Q: The target is a bacterial YtfJ family protein: MKHLVLTLALLPTLALAHNIKESAQVPLVNISDKGELVLKEKEISYQPWQSKVLAGKVFLIQHIAGRSSAKELNAPMIEAIKAAKLPHDKYQTVTIINSNDAIWGTSGFVKSSAEDSKKEFPWSAMVLDAKGMARNAWDLAPESSAIILLDKEGKVLFAKDGQLDANNIATVMGLIKSHL

The starting binder is a nanobody: QVQLVESGGGLVQAGGSLRLACIASGRTLSRFYMAWFRQAPGKEREFVAAITKTGDSTYYGESVKGRFTISRDNAKNTVYLQMNRLKPEDTAVYFCAALKTGLIDKGPNFNADFWGQGTQVTVSS

How does it sit, numbering each chain sequentially rather than by an antibody scheme?

A: All structures and outcomes here are computed, not measured, with each effect judged by comparing predictions. The binder's CDR1 and CDR2 loops meet the target helix bearing F109, S112 and D116, and the loop before it. CDR3 reaches from that helix across to the target's G66 through K71.

Q: The first candidate has Y33F and I104D. The binder's Y33 packs against target F109 and S112 and hydrogen-bonds to S112, D116 and the S113 backbone; its I104 rests on target T106 and F109. Does the pair make binding less effective?

A: Yes, far less, by prediction, and no reliable pose emerges. Losing a bonding hydroxyl or putting charge against an aromatic ring could each be responsible.

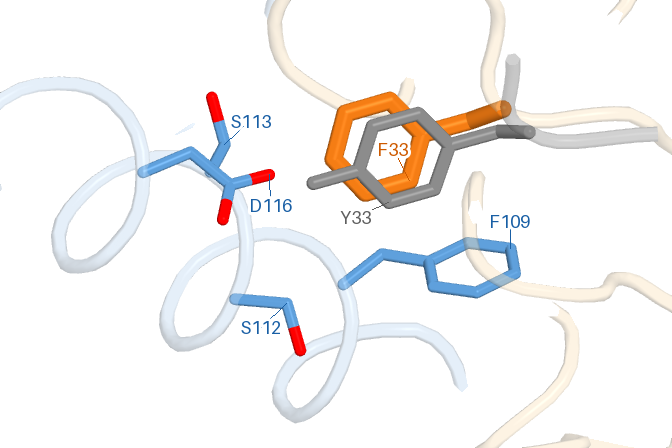
Y33F beside target F109, S112, S113 and D116, with the old side chain gray, the new one orange and target residues blue. Each close-up shows one of several predicted models, with close polar atoms joined by dashes; only those that persist from model to model count as bonds in the text.

Q: The binder's L103 lies against target G66, R67, S68, K71, V110 and S113. Does L103M raise binding?

A: It doesn't; predicted binding falls. Methionine reaches target I97 but leaves V110 and S113, and binder Y33 and K53 lose some packing. It may fill this site less evenly.

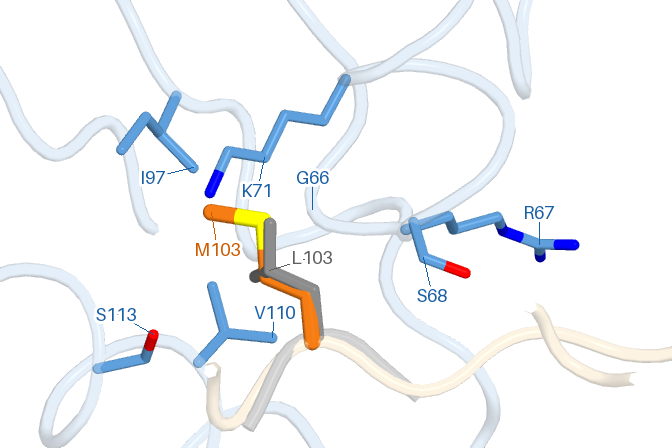
L103M among target G66, R67, S68, K71, I97, V110 and S113.

Q: The binder's D105 hydrogen-bonds to target S68 and S69. Is binding diminished with D105F?

A: Yes, greatly diminished in the prediction, with no dependable placement. A bulky ring cannot accept those bonds and probably crowds this polar spot.

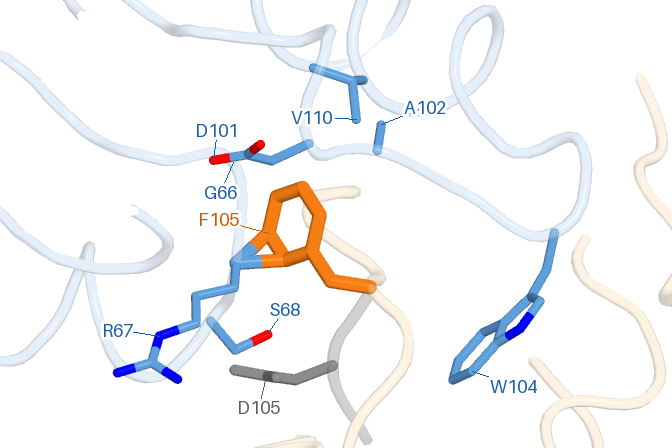
D105F near target G66, R67, S68, W104 and V110.

Q: The binder's A50 touches target F109. If built, would A50L beat the baseline, our best design so far?

A: Probably not; it is predicted to fall far short. The model finds no convincing pose, suggesting that leucine needs more room than F109 leaves.

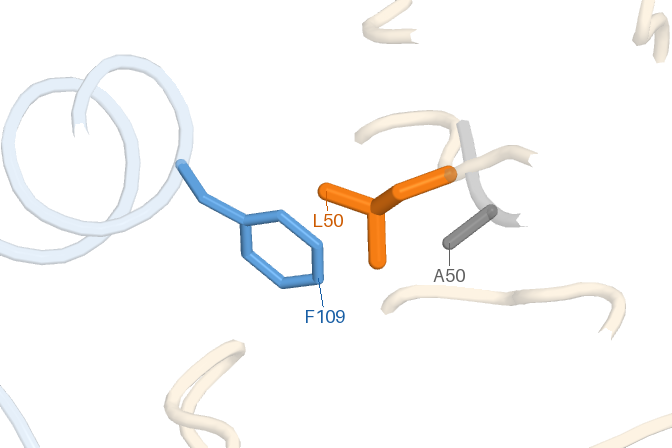
A50L beside target F109.

Q: Next come L103F and F110Q. The binder's L103 sits between the target's G66 loop and V110, while its F110 has no consistent contact. Do they strengthen or weaken binding?

A: They are predicted to strengthen it, and both join the baseline. F103 keeps leucine's partners and adds target I64 and I97, while Q110 grazes target S68. Binder T101 now meets target K71, and binder G102 forms a backbone hydrogen bond with S113, though K53 loses packing and D105 a bond. Fuller hydrophobic packing may help, but neither mutation can take the credit alone.

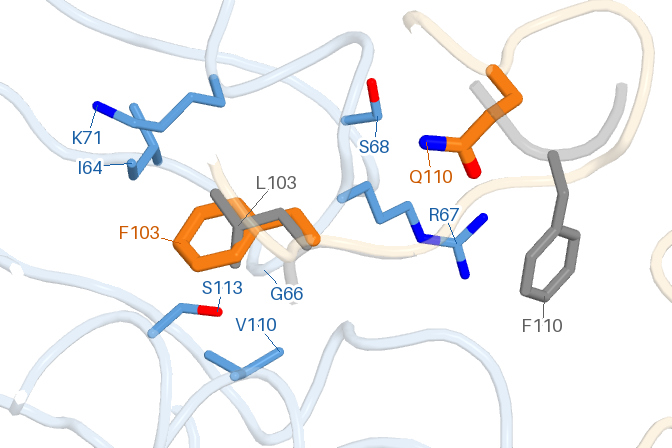
L103F and F110Q, with target I64, G66, R67, S68, K71, V110 and S113.

Q: With the binder's F103 now spanning that site, is F103M a gain or a loss?

A: Seemingly neither; the predictions are about even, and F103 stays. Methionine holds target G66, R67, K71 and I97 but gives up I64, S68, V110 and S113. Contacts don't explain the tie, which hints that F110Q contributed to the previous gain.

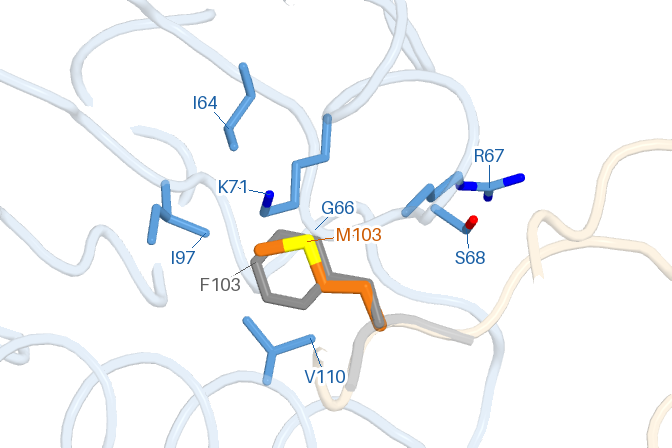
F103M among target I64, G66, R67, S68, K71, I97 and V110.

Q: The binder's Y33 bonds to target S112, S113 and D116, and its Y59 lies on target G105 and T106. Do Y33M and Y59Q make it less effective?

A: Yes, much less in the model, which cannot settle on a pose. Both aromatic rings go at once, probably taking packing and well-placed hydrogen bonds with them.

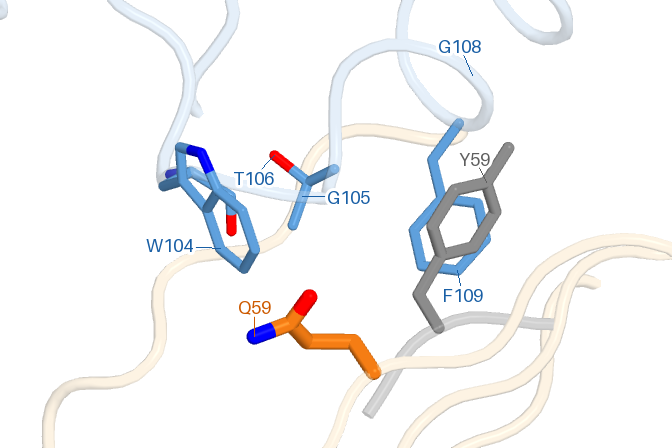
Y59Q near target W104, G105, T106, G108 and F109.

Q: Neither R31 nor T54 of the binder touches the target consistently. Do R31K and T54S raise binding?

A: They do, by prediction, and both are carried forward. The new residues make no lasting contact either, so the contacts leave this gain unexplained.

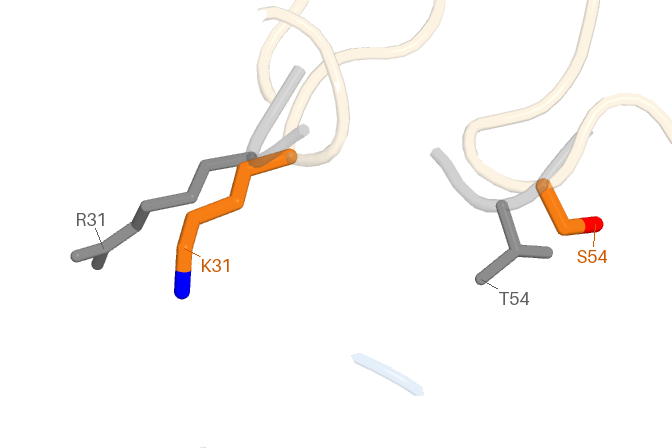
R31K and T54S, with no target residue close enough to draw.

Q: The binder's S57 brushes target F109, and its T101 packs against target K71. Is binding diminished with S57D and T101D?

A: Yes, predicted binding is diminished. D57 grazes target S112, and D101 forms a salt bridge with target K71 but also approaches negatively charged E72. Binder K53 loses its salt bridge to D116, and Y33 a bond to S112. Repulsion and these losses may outweigh the new charge pair.

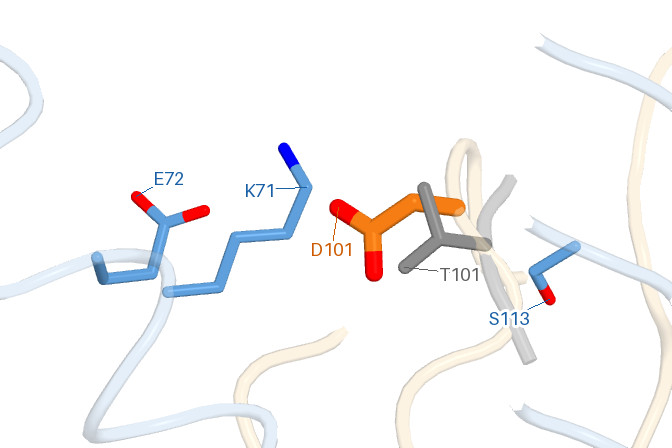
T101D near target K71, E72 and S113.

Q: The binder's Y59 covers target I103, G105, T106 and F109 and bonds to the W104 backbone; its D105 bonds to target S68 and S69. Would Y59V with D105S beat the baseline?

A: Probably not; it is expected to fall short. V59 retains only G105 and F109, and S105 just skims target S68 and I103. Binder K106 gains contacts, but F103 slips off target I64 and I97. Both replacements seem too short to maintain the original bonds.

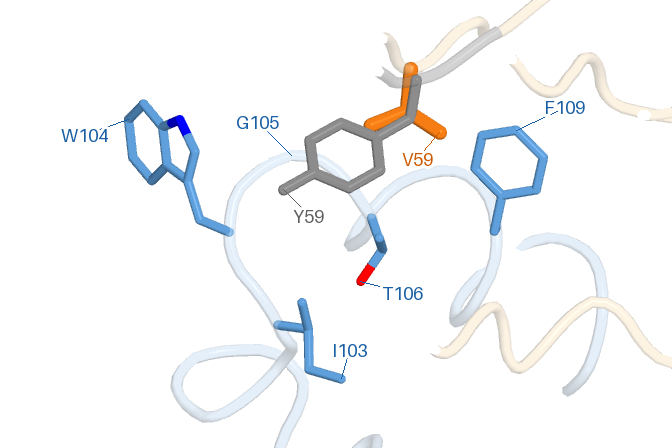
Y59V beside target I103, W104, G105, T106 and F109.

Q: The binder's S57 lightly touches target F109, while its N111 bonds to target S68 and packs on E72. Do S57A and N111A strengthen or weaken binding?

A: They are predicted to weaken it sharply. A57 still grazes F109, and A111 keeps only a backbone bond to S68. Losing asparagine's side-chain contacts is the likelier cause, though the pairing prevents certainty.

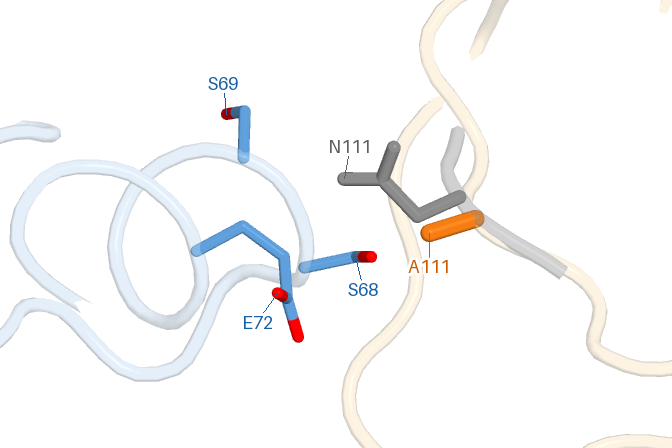
N111A near target S68, S69 and E72.

Q: The binder's S57 still sits at the edge of target F109. Is S57I a gain or a loss?

A: Seemingly a gain in predicted binding, and it enters the baseline. Isoleucine packs against target G108 and F109, probably covering nonpolar surface that serine, alanine and aspartate hardly reach.

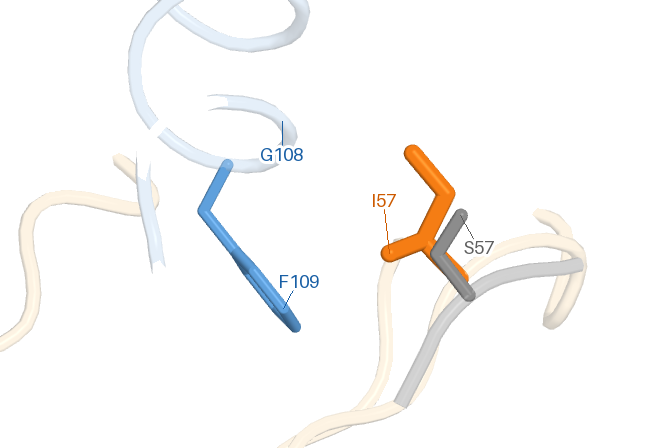
S57I beside target G108 and F109.

Q: The binder's I104 rests on target T106 and F109. Does I104N make binding less effective?

A: Yes, the predicted loss is large, and no trustworthy pose remains. Asparagine is similar in size but polar, so this spot likely needs a hydrophobic side chain, consistent with the earlier candidate containing I104D.

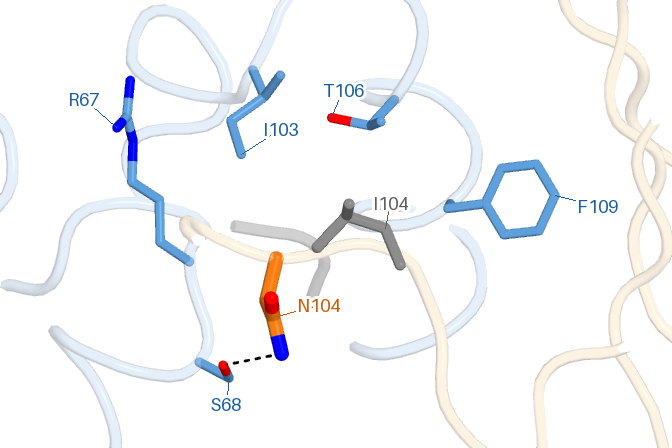
I104N near target R67, S68, I103, T106 and F109.

Q: The binder's Y33 packs and bonds along the target helix from F109 to D116, and its N109 brushes target S68 and S69. Do Y33D and N109S raise binding?

A: They don't; they lower it steeply in the prediction. D33 merely grazes target F109, and S109 has no regular partner. Losing tyrosine's network probably matters most, though position 33 never changes alone.

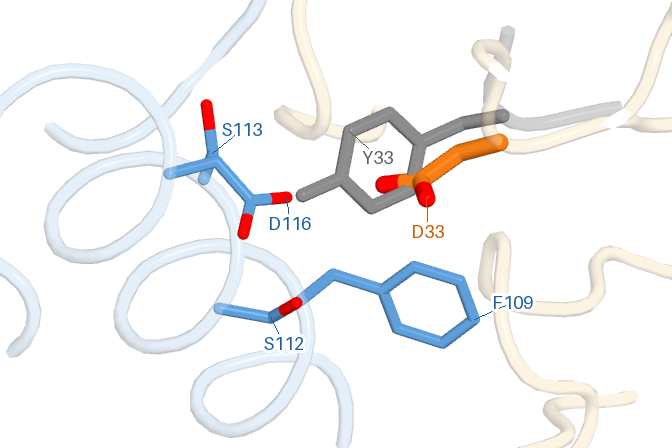
Y33D near target F109, S112, S113 and D116.

Q: The binder's Y59 lies along the target's W104 loop and F109, and its G102 backbone bonds to target S113. Is binding diminished with Y59A and G102T?

A: Yes, severely, according to the model, which yields no credible pose. Alanine removes the ring, while threonine may crowd or reshape a turn suited to glycine; either could account for it.

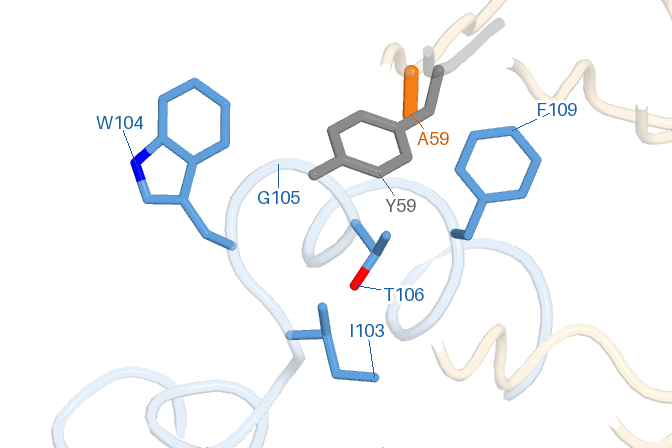
Y59A beside target I103, W104, G105, T106 and F109.

Q: The binder's I104 touches target T106 and F109, and its K106 sits near the like-charged target R67. Would I104L with K106I beat the baseline?

A: Probably not; the prediction puts it behind. L104 keeps both partners, and I106 removes the repulsion while packing on target I103 and T106. However, binder N111 loses its backbone bond to S68 and its contact with E72, and D105 rearranges its bonds. A shift in CDR3 may offset the local benefit.

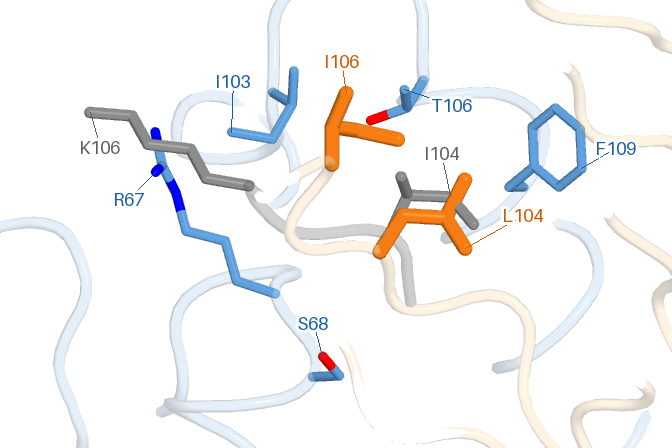
I104L and K106I, with target R67, S68, I103, T106 and F109.

Q: Which design comes out best overall?

A: The one carrying R31K, T54S, S57I, L103F and F110Q. It has a confidently modelled interface and is predicted to bind far better than the start: QVQLVESGGGLVQAGGSLRLACIASGRTLSKFYMAWFRQAPGKEREFVAAITKSGDITYYGESVKGRFTISRDNAKNTVYLQMNRLKPEDTAVYFCAALKTGFIDKGPNQNADFWGQGTQVTVSS

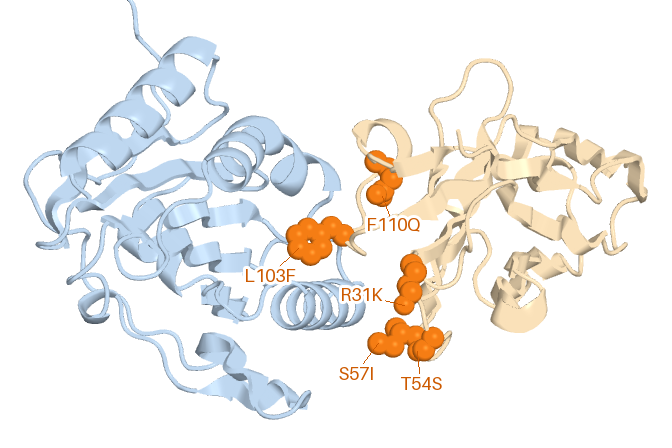
The whole final complex, with the target pale blue, the binder pale orange and side chains that differ from the start as orange spheres.

Q: What does this target want from a binder?

A: The predictions favor a close nonpolar fit around target F109: a small residue at binder position 50 and isoleucine at 57 and 104. They also favor keeping the binder's tyrosines, Y33 bonding to target S112, S113 and D116, and Y59 lying along the W104 loop, although both are changed only in paired mutations.

Binder position 103 suits a large hydrophobic side chain reaching toward target I97, with phenylalanine and methionine about even alongside Q110. Target S68 and S69 call for hydrogen-bonding partners, supplied by binder D105, Q110 and N111. Binder K53 pairs with target D116, and the G102 backbone with S113.

The predictions argue against bulk at binder 50 or 105, polarity at 104, and trimming the side chains that make hydrogen bonds. Adding a salt bridge or removing a repulsion appears insufficient when contacts elsewhere loosen.